# Fitting an antibody to a bacterial phosphoribosyltransferase

The target was a bacterial phosphoribosyltransferase, or possibly one domain of it, and the binder was an antibody Fv with a heavy chain (HC) and a light chain (LC). Numbering is sequential along each chain, and residues without an HC or LC label belong to the target.

Target sequence: MPAPAIPHRFPDRRAAGRALAWALSHYADRPNLQVLALPRGGVPVAYEVAQALAAPLDVLLVRKLGVPGQVELAMGAIAEQGARVLNDDIIAELGIPSRVIDEITELEQAEIARRARAYRGQRPPPELRDKTVIIVDDGLATGATMHAAVNCVRLQQPRWITVAVPVA

Starting antibody: VH: EVQLVESGGSVVQPGRALRLSCAASGITFRASYEYWVRQAPGKGLEWLGYIETLSPRKYYADSVKGRFTISRDNSKNTLYLQMNSLRIEDTAVYYCAKDQMPFDPDDELFEVWGQGTTVTVSS VL: QSVLTQPRSVSGSPGQSVTISCTGTSSDVGGGSSVSWYQQHPGKAPKFMIYDVSKRPSGVPDRFSGSKSGNTASLIISGLQAEDEADYYCSSWFRRYGLVFGGGTQLTVL

Predicted structure:
Amino acid sequence: MPAPAIPHRFPDRRAAGRALAWALSHYADRPNLQVLALPRGGVPVAYEVAQALAAPLDVLLVRKLGVPGQVELAMGAIAEQGARVLNDDIIAELGIPSRVIDEITELEQAEIARRARAYRGQRPPPELRDKTVIIVDDGLATGATMHAAVNCVRLQQPRWITVAVPVA
Amino acid sequence: EVQLVESGGSVVQPGRALRLSCAASGITFRASYEYWVRQAPGKGLEWLGYIETLSPRKYYADSVKGRFTISRDNSKNTLYLQMNSLRIEDTAVYYCAKDQMPFDPDDELFEVWGQGTTVTVSS
Amino acid sequence: QSVLTQPRSVSGSPGQSVTISCTGTSSDVGGGSSVSWYQQHPGKAPKFMIYDVSKRPSGVPDRFSGSKSGNTASLIISGLQAEDEADYYCSSWFRRYGLVFGGGTQLTVL
């Protein structure tokens, strides 16, 4: 049962977020900050960080593109606003047709859109170009998931990317 | 629960300025988006723009850009609408509204509105 | 004159169903944009009734429902009651205009 332990009321995650915010206090004077939460566990953590730094908060919606038949092997990742990163080595090694990649991309884009509406309602996604981006997670995201998130953000040409997770 | 209360509405002459306030009480929303909507007599709702609670990022509808300014005083948990160069067509009830990003996509999206404050621009 | 088109008025009898339409374009209602619905009684602030096309906030009766087909969103009110008499507005995000409300629909119950 490797499923994450889900906090019922998020008191521990918000306390973890306040501790993380203290550790990030040197960012408080930086211009053009953007805090991005990896949902869903990262949102209460990122909320406390954004509050302490007086920085905008939004979600970073990233979906892995799974290899057909091998659900845990990713051939790429996507995010909002057309961001897509492909692992060309895996695609070439497995002979995955571009039509299949595009079909899976469309399915995952639909899920990204659904989550965007749930978190953001009717407002637009943030502009990341030239921002100092702080990607916040609760510590449960896999290294592959975080790597995909960073790569998708990098496509939007931020000035700087920092990954932040709380340490107990 | 959360309540929003607008104030500052009055009768003013064209060309004058007026500042509206929206005070929040109850559970404080953080990392939220706050906005103004107006409704002229007998007309529909018109969104005027928004501000983020935790940053100076703002967006204005074209109808008020350059004349109206949205701002916050975080220490008072109060949203403001500064209205300059008022025109007769700015006569309306002005509502503030606030939403909050949920922590989980399966949670309810919260949105709350104030009762409105009336601005009348006449000579 | 709103880019979101609603009928000016609709009517129905108690216990019946009514549908209020909200028509936009393929880049907003027909696209990925969320659609919300608001109820407004005379002299009162708008009340958030439906979000994300079909979801109800807590406290909104399940006789209020929403759907979307193509470029048109619909608010359906079943089991119509006298207190449902009000103005109803849809809203959606437009890339060029920001958040736009429909022109409003006056619902008469009788």

The site combined a largely hydrophobic patch (Val43, Pro44, Tyr47 and Leu57), nearby Arg40, and an arginine-rich helix and loop running from Arg114 to Pro124. Every structure and binding outcome here came from a model's prediction, with nothing measured in an assay.

Each mutant was built on the baseline, the best design up to that point, and compared with it.

## The CDR3 loops

The first mutant, LC p.Arg95Lys, altered a CDR-L3 residue that had no lasting contact with the target. Predicted binding was essentially unchanged, and the baseline stayed. Lysine kept the positive charge and also made no steady contact. Elsewhere, HC Arg30 let go of Tyr47 and LC Gly32 lost its hydrogen bond to Arg117, while HC Phe29 met Arg14 and HC Leu54 met Tyr47.

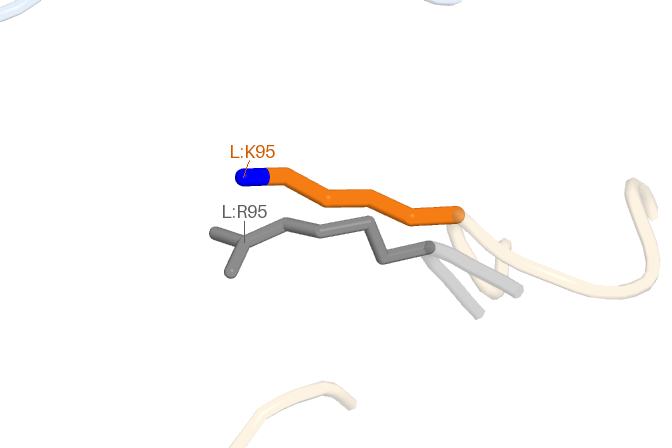
LC p.Arg95Lys, with the old side chain in gray and the new in orange; target residues, blue in these close-ups, are too distant to appear here. Throughout, dashed lines are the polar contacts of just the one model drawn; the text counts only contacts that most of the models share.

HC p.Pro102Gly removed a CDR-H3 proline that rested against Tyr119. The result was a large predicted loss, and the model could no longer place the antibody with confidence. Glycine offers no side chain for packing and frees a backbone that proline restrains, either of which could have mattered.

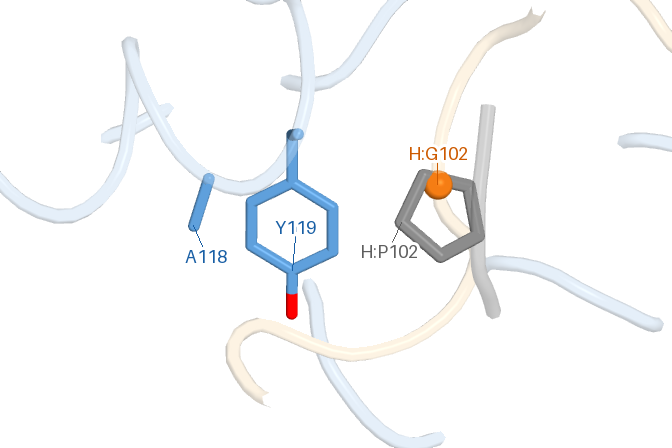
HC p.Pro102Gly beside target Ala118 and Tyr119.

HC p.Pro102Arg replaced the same Tyr119 contact with a long, charged side chain. This too brought a large predicted loss, with no reliable binding arrangement. Since both a smaller and a larger residue fared badly, proline's compact, rigid ring was probably what suited this spot.

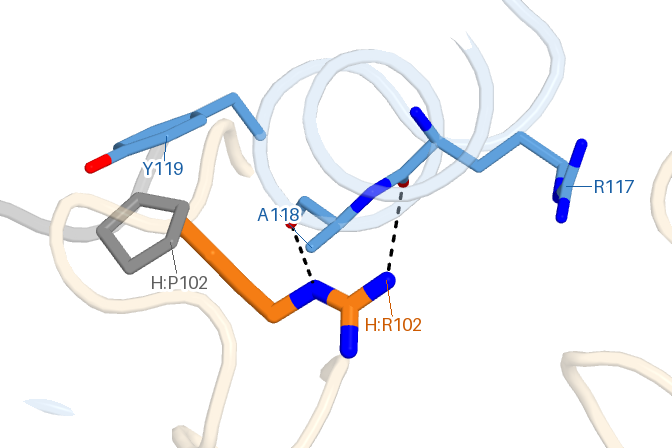
HC p.Pro102Arg near target Arg117, Ala118 and Tyr119.

## The polar contacts and their surroundings

Next came HC p.Glu52Asp + HC p.Asp104Ile + LC p.Ser91Lys + LC p.Ser92Asn. HC Asp104 had formed a salt bridge with Arg40 and LC Ser91 had hydrogen-bonded to Gln122, while HC Glu52 only grazed Pro56 and LC Ser92 grazed Gln122. The predicted loss was large, and the complex became uncertain. Isoleucine cannot form a salt bridge and lysine may have crowded Gln122, but no single mutation could be blamed.

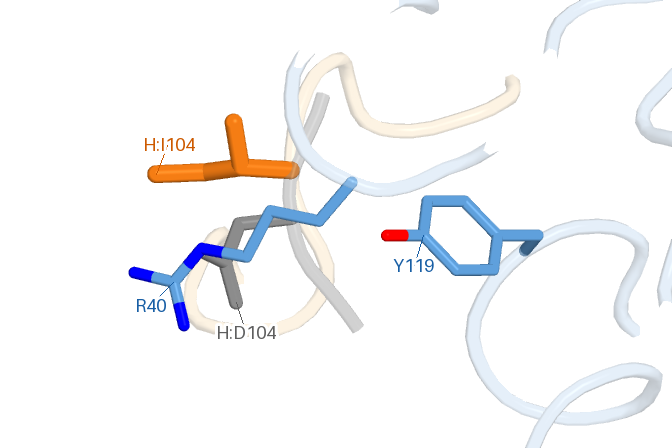
HC p.Asp104Ile with target Arg40 and Tyr119.

Another mutant combined HC p.Arg30His + HC p.Tyr50Met + HC p.Arg57Ser + LC p.Ser34Thr. HC Arg30 had lain against Tyr47 with a backbone hydrogen bond, and LC Ser34 had touched Arg117 and made a backbone hydrogen bond with Gln122. HC Tyr50 and HC Arg57 were peripheral. A large predicted loss followed, leaving no dependable structure to inspect. Threonine's extra methyl group may have fitted poorly, though the other mutations could equally have been responsible.

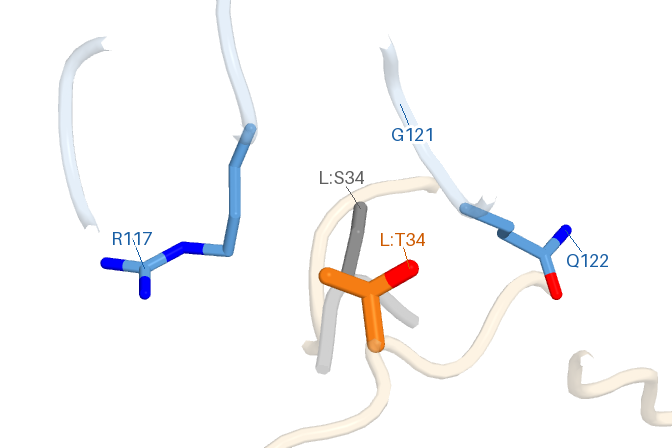
LC p.Ser34Thr among target Arg117, Gly121 and Gln122.

## CDR-H1 at Tyr47 and Leu57

HC p.Ala31Pro changed a CDR-H1 alanine that sat against Leu57. It gave a predicted gain and became the baseline. The proline touched both Tyr47 and Leu57, so its ring plausibly filled more of the hydrophobic patch while stiffening the loop.

Around it, HC Leu54 reached Tyr47 and Leu57, HC Phe29 took over Arg14 from HC Phe103, and HC Arg30 left Tyr47. Several of these shifts had also appeared in the neutral first mutant, making them a weaker explanation.

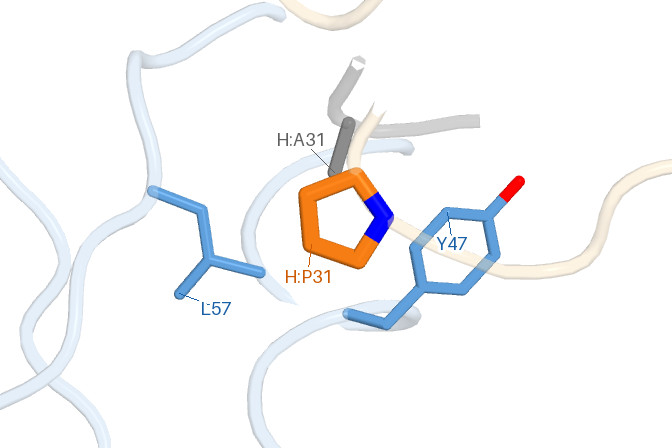
HC p.Ala31Pro against target Tyr47 and Leu57.

## The light chain around Gln122

LC p.Ser91Gln lengthened the CDR-L3 residue that hydrogen-bonded to Gln122. The model returned a large predicted loss and no trustworthy placement. Glutamine can form hydrogen bonds too, but probably could not reproduce the short reach of serine's hydroxyl.

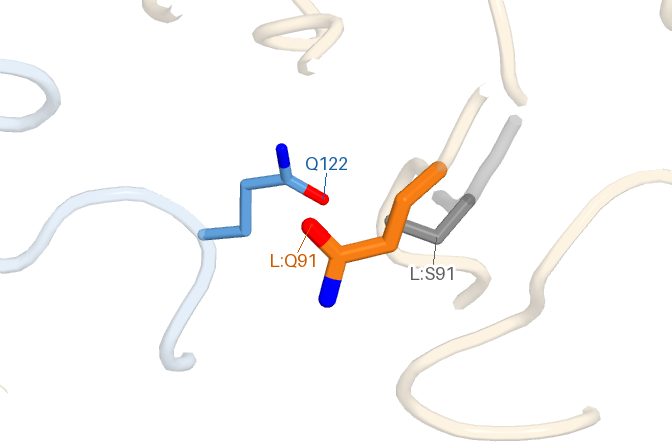
LC p.Ser91Gln next to target Gln122.

LC p.Ser34Tyr put an aromatic ring in CDR-L1, where serine had contacted Arg117 and Gln122. Here again the predicted loss was large and the docking unresolved. A shortage of room seemed likely, which would also fit the earlier mutant containing threonine.

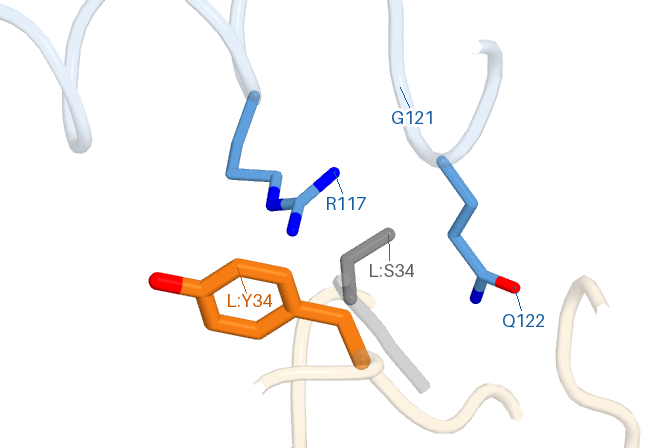
LC p.Ser34Tyr with target Arg117, Gly121 and Gln122.

## The heavy-chain loops and their neighbors

In HC p.Phe29Tyr + HC p.Tyr50Asp + HC p.Glu52Ala + HC p.Phe103Gln, the residue at HC 103 had been nestled against Val43 and Pro44, with a backbone hydrogen bond to Tyr119. HC Phe29 had touched Arg14, while HC Tyr50 and HC Glu52 merely brushed the target. The combination produced a large predicted loss, without a credible complex. Putting polar glutamine on a hydrophobic surface was a plausible cause, although it was never tested alone.

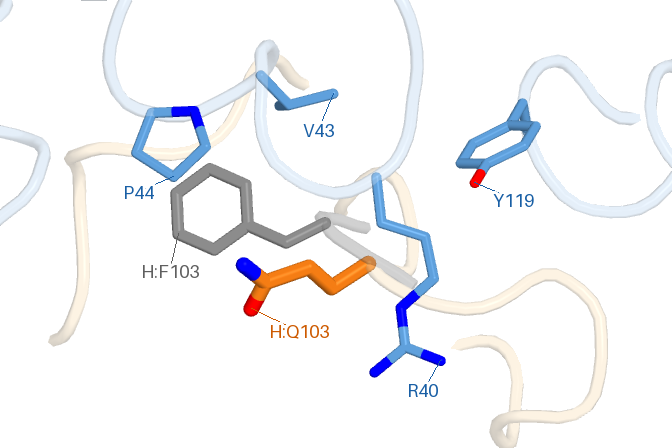
HC p.Phe103Gln near target Arg40, Val43, Pro44 and Tyr119.

HC p.Tyr50Arg + HC p.Asp104Glu + LC p.Ser36Thr + LC p.Trp93Phe altered the Arg40 salt bridge and the tryptophan lying across Gln122 and Pro124. HC Tyr50 and LC Ser36 had made only glancing contacts. The outcome was a large predicted loss, and the antibody's position was left in doubt. Glutamate kept the charge but added length, phenylalanine offered less surface, and arginine brought positive charge close to Arg123. Their effects could not be separated.

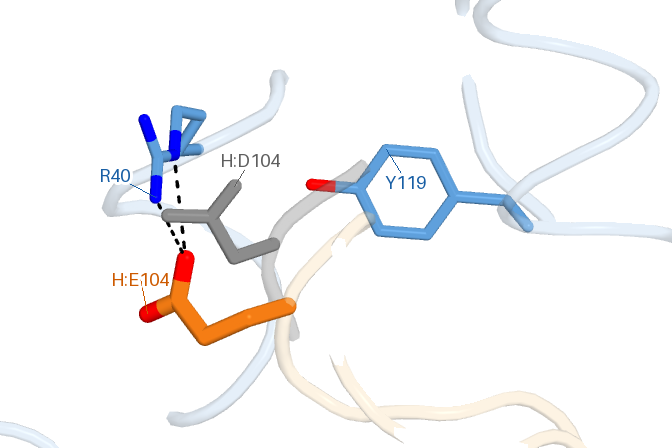
HC p.Asp104Glu beside target Arg40 and Tyr119.

HC p.Phe103Trp enlarged the CDR-H3 ring that rested on Val43 and Pro44. A predicted gain made this the new baseline. Tryptophan kept those contacts and the backbone hydrogen bond to Tyr119, and it also reached Tyr47. The broader ring probably covered the hydrophobic patch more fully.

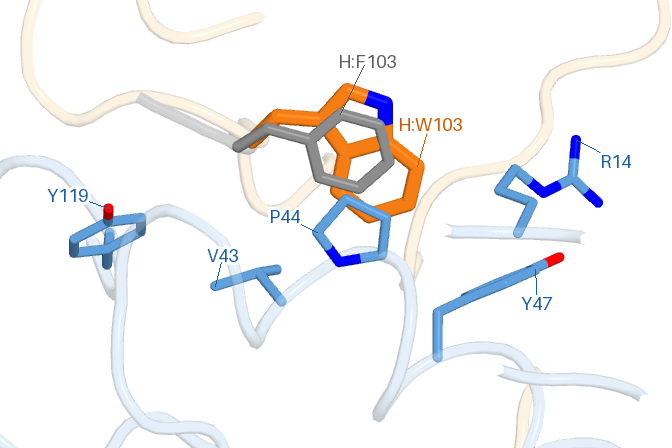
HC p.Phe103Trp among target Arg14, Val43, Pro44, Tyr47 and Tyr119.

The next mutant was HC p.Phe29Tyr + HC p.Leu54Val + HC p.Asp107Glu + LC p.Ser33Asp. HC Phe29 had contacted Arg14 and HC Leu54 had spanned Tyr47, Gln51 and Leu57, while the other two had no steady partner. Together they yielded a predicted gain, and all were carried forward.

HC Tyr29 stayed on Arg14, HC Val54 retained only Tyr47, HC Glu107 remained unpaired, and LC Asp33 just reached Arg117. Extra negative charge may have suited this basic surface, but the contacts did not clearly explain the gain or single out a mutation.

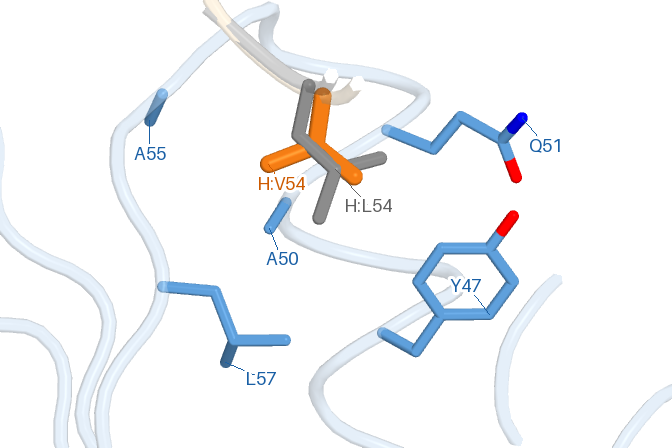
HC p.Leu54Val with target Tyr47, Ala50, Gln51, Ala55 and Leu57.

## The light chain at Gln122 and Arg117

LC p.Ser91Gly stripped away the side chain of the serine bonded to Gln122. It caused a large predicted loss and was dropped. Glycine made no stable contact, and HC Met101 left Tyr119, although LC Trp93 picked up Arg123. With both shorter and longer replacements faring poorly, the position appeared to need a hydroxyl at serine's distance.

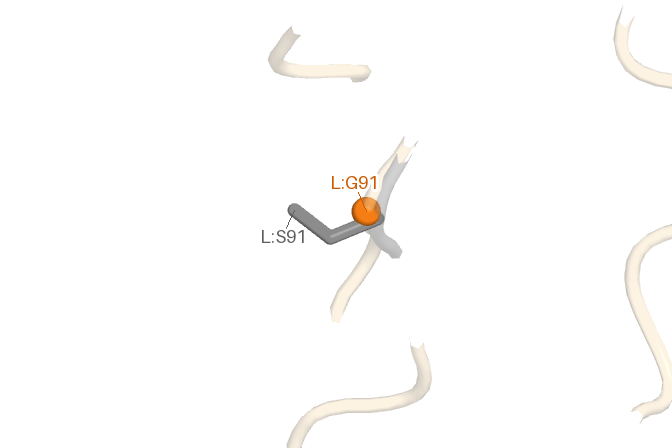
LC p.Ser91Gly, with the old binder overlaid on the new pose and no target residue near enough to draw.

LC p.Asp52Glu lengthened the CDR-L2 acid that formed a salt bridge with Arg117. Despite the conserved charge, the predicted loss was large, so the baseline stood. The antibody shifted, and glutamate only skimmed Arg117 and Ala118. LC Ser34 also lost Arg117, and new contacts, including LC Asp33 with Arg117 and an HC Arg57 salt bridge to Asp58, did not compensate. The extra methylene probably spoiled the original bridge's geometry.

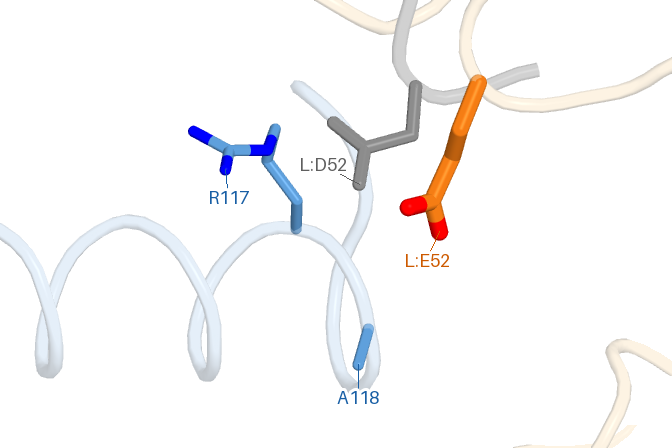
LC p.Asp52Glu near target Arg117 and Ala118.

## What the target wants

The best design carried HC p.Phe29Tyr + HC p.Ala31Pro + HC p.Leu54Val + HC p.Phe103Trp + HC p.Asp107Glu + LC p.Ser33Asp. It showed a large predicted gain over the start, with a confidently modelled interface.

Final antibody: VH: EVQLVESGGSVVQPGRALRLSCAASGITYRPSYEYWVRQAPGKGLEWLGYIETVSPRKYYADSVKGRFTISRDNSKNTLYLQMNSLRIEDTAVYYCAKDQMPWDPDEELFEVWGQGTTVTVSS VL: QSVLTQPRSVSGSPGQSVTISCTGTSSDVGGGDSVSWYQQHPGKAPKFMIYDVSKRPSGVPDRFSGSKSGNTASLIISGLQAEDEADYYCSSWFRRYGLVFGGGTQLTVL

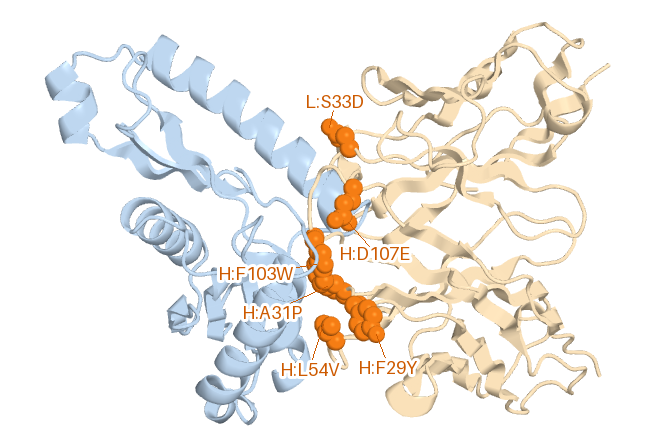
The final complex, with the target in pale blue, the antibody in pale orange and side chains that differ from the start as orange spheres.

The predictions favored nonpolar rings on the hydrophobic surfaces: HC Trp103 over Phe10, Val43, Pro44 and Tyr47, HC Pro31 on Tyr47 and Leu57, and HC Pro102 against Ala118 and Tyr119. Around Gln122 they favored small serines at LC 34 and LC 91, with LC Trp93 alongside.

The target's arginines were met by aspartates: LC Asp52 at Arg117, HC Asp104 at Arg40, HC Asp99 at Arg123 and HC Asp106 at Arg114. Only the first was tested alone, and there length seemed to matter as well as charge.

The changes to avoid, by these predictions, were replacing HC Pro102, resizing LC Ser91, adding bulk at LC Ser34 and lengthening LC Asp52.